Target, a chemoreceptor zinc-binding domain-containing protein from Caulobacter: MWIGGGFGNRSETKLSQNSPMFEPEGLAMDFLEHAHQHTLIRETLGAAISEQRSFDARELKSDRLCPTGCWLHGEGSRRWAGNHAFLNLLEAHREFHLRAGEVAELAQRGATVEAQRALRNGTPFAHALADLNAAFRRMKAAASVAA

Starting minibinder, 94 residues: SELKKELEELRPMAEDAMRKAGEGGIIMKLNKKRLERQFKKGEKYVKMLADPNLSSGDRKKAEKHVKLAQSQIRDVIKEVRFYVKEKEADEKQQ

Folding the sequences together gives this model.
Amino acid sequence: MWIGGGFGNRSETKLSQNSPMFEPEGLAMDFLEHAHQHTLIRETLGAAISEQRSFDARELKSDRLCPTGCWLHGEGSRRWAGNHAFLNLLEAHREFHLRAGEVAELAQRGATVEAQRALRNGTPFAHALADLNAAFRRMKAAASVAA
Amino acid sequence: SELKKELEELRPMAEDAMRKAGEGGIIMKLNKKRLERQFKKGEKYVKMLADPNLSSGDRKKAEKHVKLAQSQIRDVIKEVRFYVKEKEADEKQQ
């Protein structure tokens, strides 16, 4: 971003280390971004439960309605049929949505405290999220080798 | 420029897709955030391309990032349309 002992044009960037001129280039399928999006699903679901906001548990239970599901059941399945990392990702992703849907169903039925507990570390949901994150990393590695 | 025009044309398409999806739950909330992030990135690099002093190398990188943002926006539009189709299929089964 800047040159030598002096940043060439200091008026353009004050914190160049935290705001690079160019973002990192991503893969066509950004597996780490998709992993992060599932962490955001957990955070958003947790907030909705705490605030007692309305939501549709069936939407979360489906493994086809999120962006990852769209890819897994479309281009991903055509490109990666039979690949072990892909099959593991498919299975982990389905398990995540099953567990997320179960938490959402508890909240939807008014079992708010139980739903909050079901999101904590050491739960089936937390294990499903961890397995999904590992599956995304494995798939990213497999995709990088094939490139 | 052509890249700026193409990015600008994607916004009404994205807005139409989100309108047809209606008020969704958590998934659509996250899709809205993805769209805004990618439009912000694309617009940043389009603005960078307007700099006449931008080096040839940096110009090529910025063009690549605009195309990447456009590709990501098109992917979200496709995913939102898929969401609508899947929701409609589920409702017909009930």
């Amino acid at each position: 971003m800047w040159i030598g002992g002096g940043f060439g044009n200091r008026s353009e960037t004050k914190l160049s280390q935290n705001s690079p001129m160019f973002e990192p280039e991503g893969l066509a399928m950004d597996f780490l971004e998709h992993a992060h999006q599932h962490t955001l699903i957990r955070e958003t679901l947790g907030a909705a439960i705490s605030e007692q906001r309305s939501f549709d548990a069936r939407e979360l239970k489906s493994d086809r309605l999120c962006p990852t599901g769209c890819w897994l059941h479309g281009e991903g399945s055509r490109r990666w049929a039979g690949n072990h990392a892909f099959l593991n990702l498919l299975e982990a992703h389905r398990e995540f949505h099953l567990r997320a849907g179960e938490v959402a169903e508890l909240a939807q039925r008014g079992a708010t405290v139980e739903a909050q507990r079901a999101l904590r570390n050491g739960t089936p949901f937390a294990h499903a999220l961890a397995d999904l994150n590992a599956a995304f990393r494995r798939m990213k590695a497999a995709a990088s080798v094939a490139a | 420029s052509e890249l700026k025009k193409e990015l600008e044309e994607l916004r009404p398409m994205a807005e139409d897709a989100m309108r047809k999806a209606g008020e969704g739950g958590i998934i659509m909330k996250l899709n809205k955030k993805r769209l805004e992030r990618q439009f912000k990135k694309g617009e940043k690099y389009v603005k960078m391309l307007a700099d006449p002093n931008l080096s040839s190398g940096d110009r090529k990188k910025a063009e690549k990032h605009v195309k990447l943002a456009q590709s990501q926006i098109r992917d979200v539009i496709k995913e939102v349309r898929f969401y609508v189709k899947e929701k409609e299929a589920d409702e017909k089964q009930q």

The target site combines nonpolar helical residues (I41, L45, L60, P67), loop residues (M21, F22, L65) and charged groups (E23, E25, E59, R64). The binder faces it with helices 2 and 3.

All structures and outcomes here are computed and would need experiments to confirm them. Each round modifies the reference, the best design so far. Residues belong to the binder unless marked as the target's.

## Round 1

What happens when L30V+Y83I shortens two interface side chains?

Result: The variant ranks far worse. In the reference, L30 rests against target L40 and I41, while Y83 touches target L65 and hydrogen-bonds to target E59. The variant has no reliable placement. Shorter reach or the missing hydroxyl could be responsible.

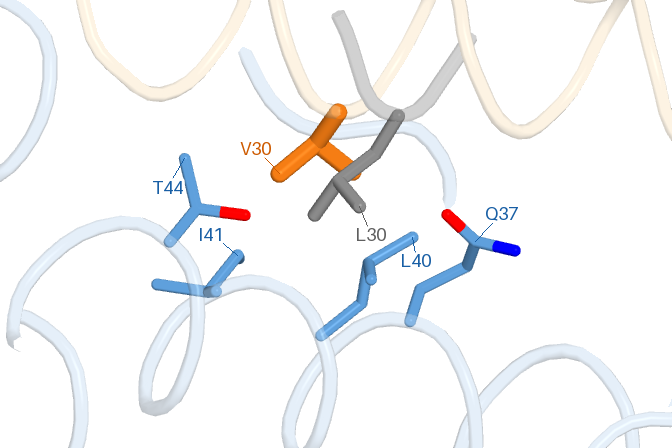
L30V near target Q37, L40, I41 and T44, with the old side chain gray, the new one orange and target residues blue. Throughout, dashed lines are the polar contacts of just the one model drawn; the text goes by what most predictions agree on, which may be fewer bonds.

## Round 2

How does I26T+H65K fare?

Result: It is strongly disfavored by the calculation. I26 ordinarily nestles among target I41, T44, L45 and L60, and H65 meets target F22 and hydrogen-bonds to the backbone of target E23. No dependable complex emerges, perhaps because threonine offers less nonpolar surface or lysine cannot replace the ring.

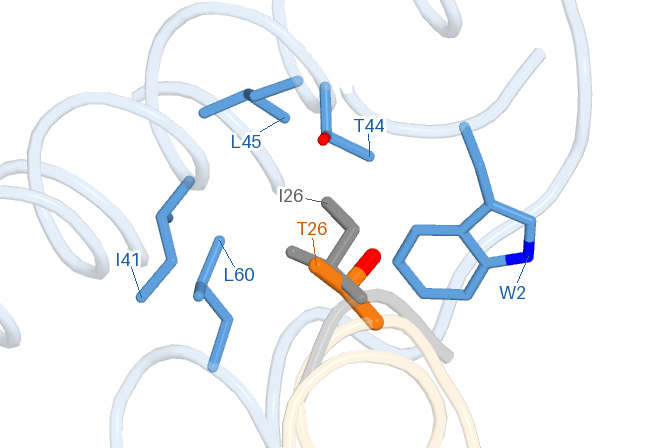
I26T beside target I41, T44, L45 and L60.

## Round 3

What does adding one charge and removing another with I27K+E79L do?

Result: The pair is predicted to be highly deleterious. In the reference, I27 lies against target I41, E59, L60 and C66, and E79 against target P67 and C70. The variant's position is uncertain. Burying lysine in a largely nonpolar patch is plausibly costly, though E79L may contribute.

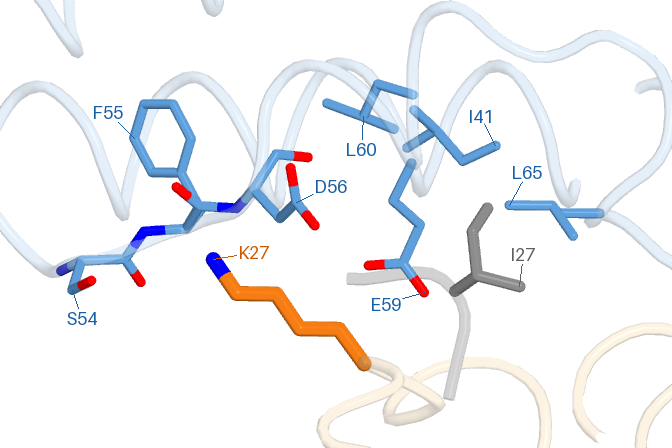
I27K, superimposed near target I41, E59, L60 and L65.

## Round 4

What about the uncharged, polar set I27N+K29T+N31Q on helix 2?

Result: It comes out far behind in the prediction. K29 originally sits near the like-charged target R53, and N31 only grazes target P67. Losing the nonpolar I27 again seems the likeliest cause, but the variant yields no trustworthy structure to check.

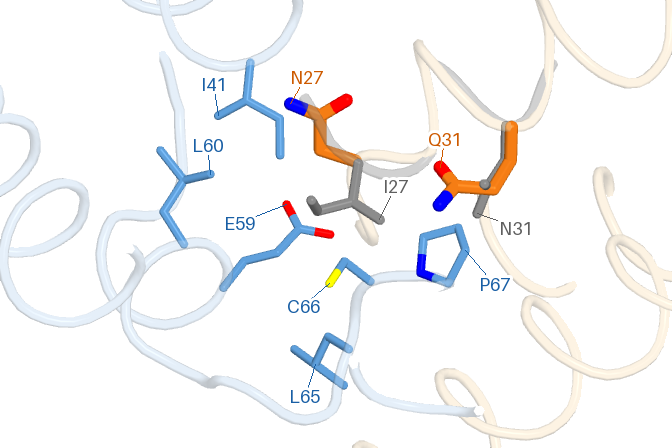
I27N and N31Q, superimposed near target I41, L60, L65 and P67.

## Round 5

Where does K61H+Q72L, on helix 3, rank?

Result: It ranks better and becomes the reference. H61 gives up lysine's contact with target F22, and L72 finds no consistent partner where glutamine brushed target A28. The binder shifts: I26 gains a backbone hydrogen bond to target E59 but leaves target I41, and Y45 releases target F22 and E23. These contacts do not readily explain the gain.

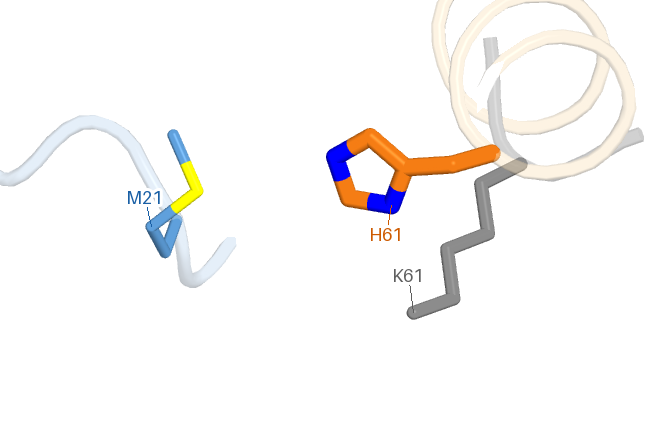
K61H, superimposed near target M21.

## Round 6

How does the calculation treat K32T+Y83E?

Result: The pair is heavily disfavored. K32 has no lasting target contact, so suspicion falls on Y83E, which could put a negative charge beside target E59 and remove a ring from target L65. The variant cannot be placed reliably enough to confirm this.

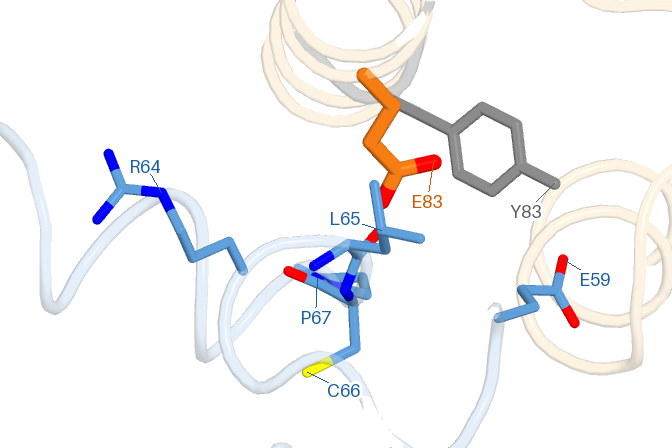
Y83E, superimposed near target E59, R64 and L65.

## Round 7

What comes of the nonpolar substitutions K29V+L30M+K87V?

Result: They rank worse. V29 touches target T44, removing the charge near target R53, and M30 adds target Q37 and P67 to leucine's contacts. V87 keeps target L65 but forfeits a salt bridge to target D56. As the binder shifts, R34 leaves target P67 and F82 leaves target R64. These losses may outweigh the added packing.

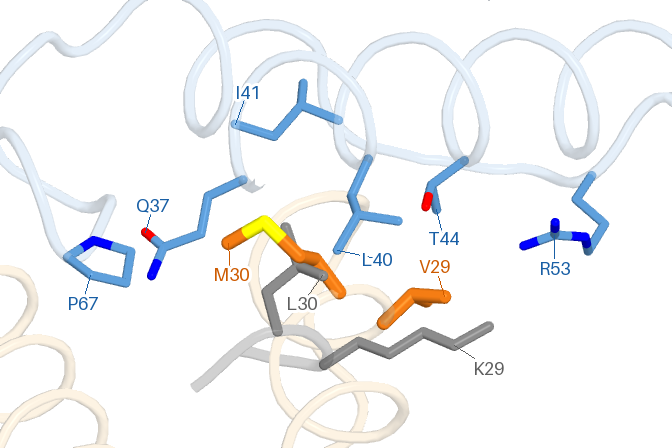
L30M and K29V near target Q37, I41, T44, R53 and P67.

## Round 8

What should we expect from R11L+S71A+Y83I?

Result: The prediction puts it far behind. Neither R11 nor S71 steadily contacts the target in the reference, and the variant has no convincing placement. Y83I, shared with round 1, is the natural suspect: this arrangement may depend on tyrosine's contacts with target E59 and L65.

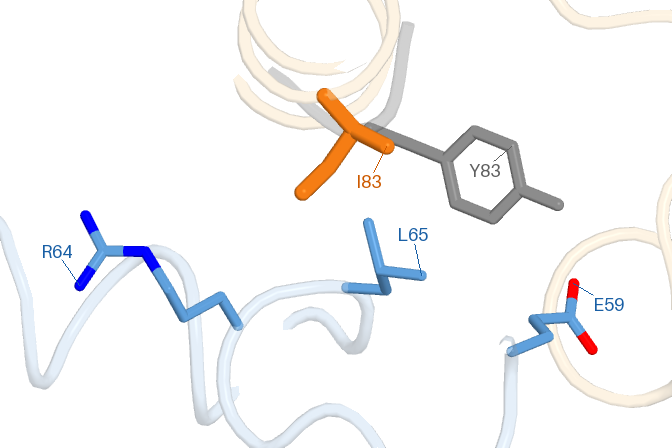
Y83I, superimposed near target E59, R64 and L65.

## Round 9

What is the effect of the charge-preserving pair K20R+R37K?

Result: It is predicted to be strongly beneficial and is carried forward. Position 20, on helix 1, has no regular target partner before or after, and K37 retains arginine's salt bridge to target E33. The binder adopts a different pose, but these local contacts leave the large gain unexplained.

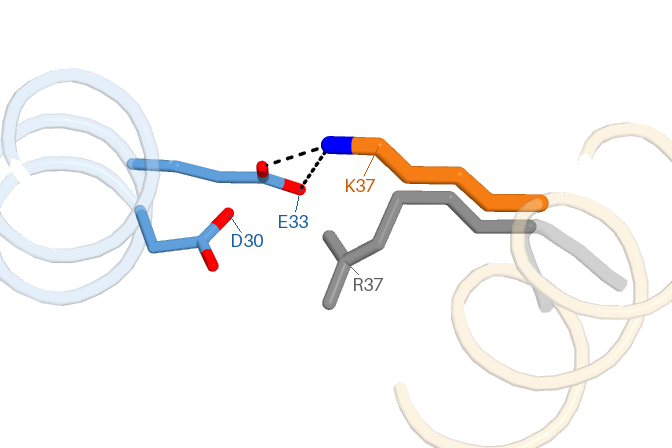
R37K, superimposed near target D30 and E33.

## Round 10

How does R34Y+H61K+F82K compare?

Result: It comes out ahead in the prediction and becomes the reference. Y34 keeps arginine's contact with target P67, and the restored K61 touches target F22, as H61 does by now. K82 trades packing against target R64 for a seemingly unhelpful meeting of like charges. Elsewhere, M28 loses a backbone hydrogen bond to target E59, while K41 and H65 reach target E23 and K64 forms a salt bridge with target E25. Those additions may explain the gain, but no single substitution can be credited.

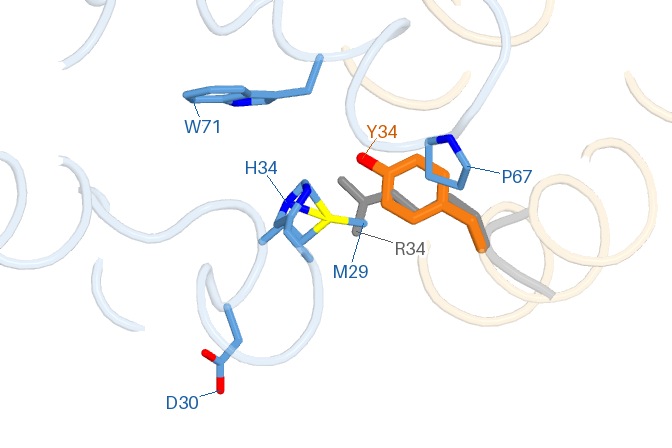
R34Y near target M29, H34, P67 and W71.

## Round 11

What follows from the greater hydrophobicity of N31I+E91W?

Result: The pair is predicted to be neutral, so the reference stays. I31 keeps target P67 and exchanges a hydrogen bond to the backbone of target L65 for packing against target C66, possibly an even trade. Neither residue at 91 engages the target consistently.

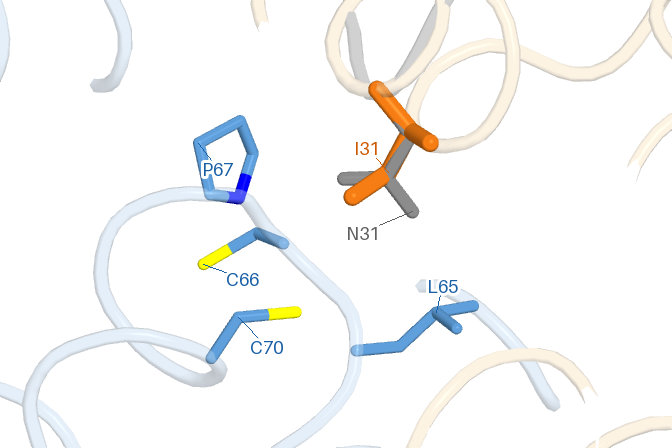
N31I beside target L65, C66, P67 and C70.

## Round 12

Where does K37Q+Y45L land?

Result: It ranks about level and is not kept. Q37 drops an already marginal contact with target E33. L45 loses tyrosine's hydrogen bond to the backbone of target E23, but touches target M21 as well as F22. Other packing thins while G25 and M28 gain backbone hydrogen bonds to target E59, which may compensate.

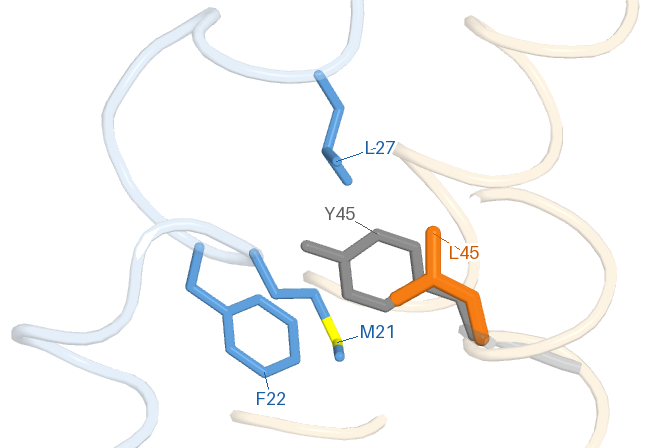
Y45L, superimposed near target M21, F22 and L27.

## Round 13

What do the larger side chains of D58Y+K61R bring?

Result: The calculation shows no clear preference, and the reference stands. Both positions still touch target F22, with Y58 exchanging target M21 for P20. R61 gains a salt bridge to target E25 as K64 loses one, suggesting that the interaction simply changes hands.

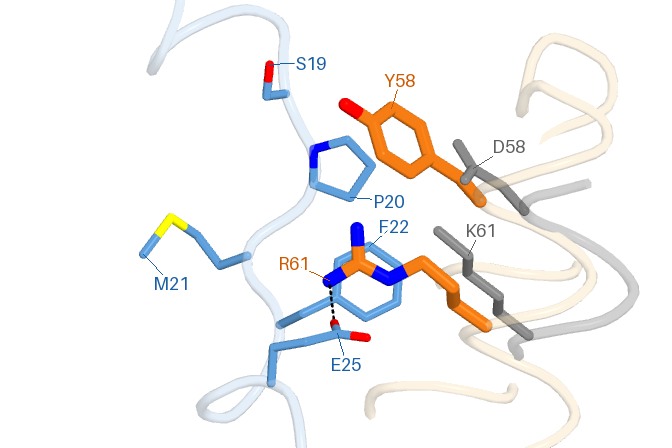
D58Y and K61R near target P20, M21, F22 and E25.

## Round 14

How does helix 3 take L72R+Y83R+K87V?

Result: The predicted effect is neutral, leaving the reference unchanged. R72 turns leucine's packing against target E75 into a salt bridge and hydrogen-bonds to the backbone of target L27. R83 leaves target E59 and pairs with target D56, though close to the positive target R58. V87 loses target R58, and S71 its hydrogen bond to target E75. Gains and losses appear to cancel.

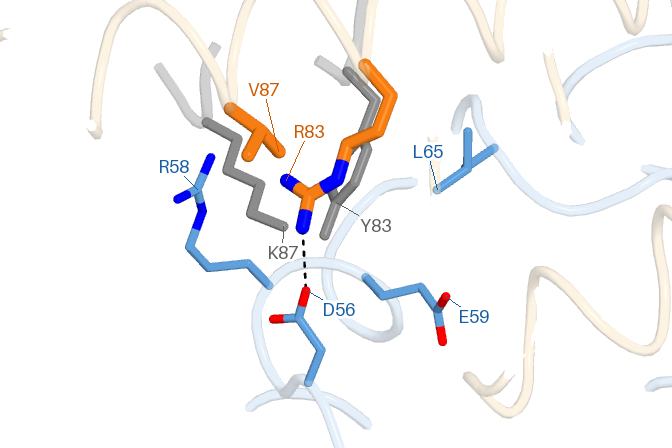
Y83R and K87V near target D56, R58, E59 and L65.

## Round 15

What does S71Q+Y83I do to this reference?

Result: It ranks about the same and is not adopted. Q71 replaces serine's hydrogen bonds to target E75 and R78 with packing against the latter. I83 keeps target R58 and L65. Target E59 loses its contact with position 83 and its backbone hydrogen bonds with I26 and I27, but K87 gains salt bridges to it and to target D56. The contrast with rounds 1 and 8 suggests that tolerance of Y83I depends on the pose or accompanying substitutions.

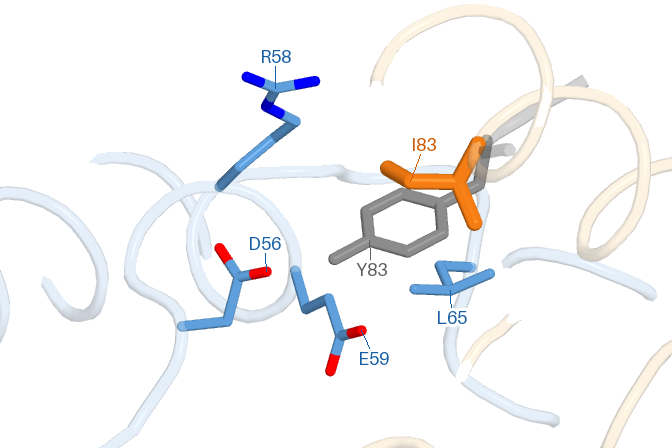
Y83I near target D56, R58, E59 and L65.

## What the predictions favor

The best design comes from round 10. It carries K20R+R34Y+R37K+Q72L+F82K and ranks far better than the start.

Its sequence: SELKKELEELRPMAEDAMRRAGEGGIIMKLNKKYLEKQFKKGEKYVKMLADPNLSSGDRKKAEKHVKLAQSLIRDVIKEVRKYVKEKEADEKQQ

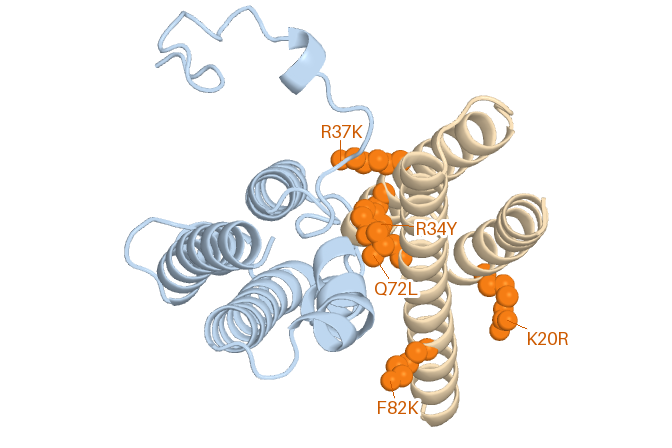
The final complex, with the target pale blue, the binder pale orange and side chains that differ from the start as orange spheres.

The predictions favor nonpolar side chains at 26, 27 and 30 against the patch formed by target I41, L45, L60 and P67, with backbone hydrogen bonds to target E59 alongside. Y45, M48, K61 and H65 cover the loop around target F22, and a positive side chain at 61 or 64 pairs with target E25. Leucine at 45 is tolerated in the combination tried.

Along helix 3, S71 and D75 offer polar partners to target R78, while position 83 needs enough bulk to reach target L65. Tyrosine is the safest choice there, with isoleucine and arginine tolerated only in later variants. Although no substitution is tested alone, the predictions argue against glutamate at 83 and against polar or charged side chains at 26 and 27.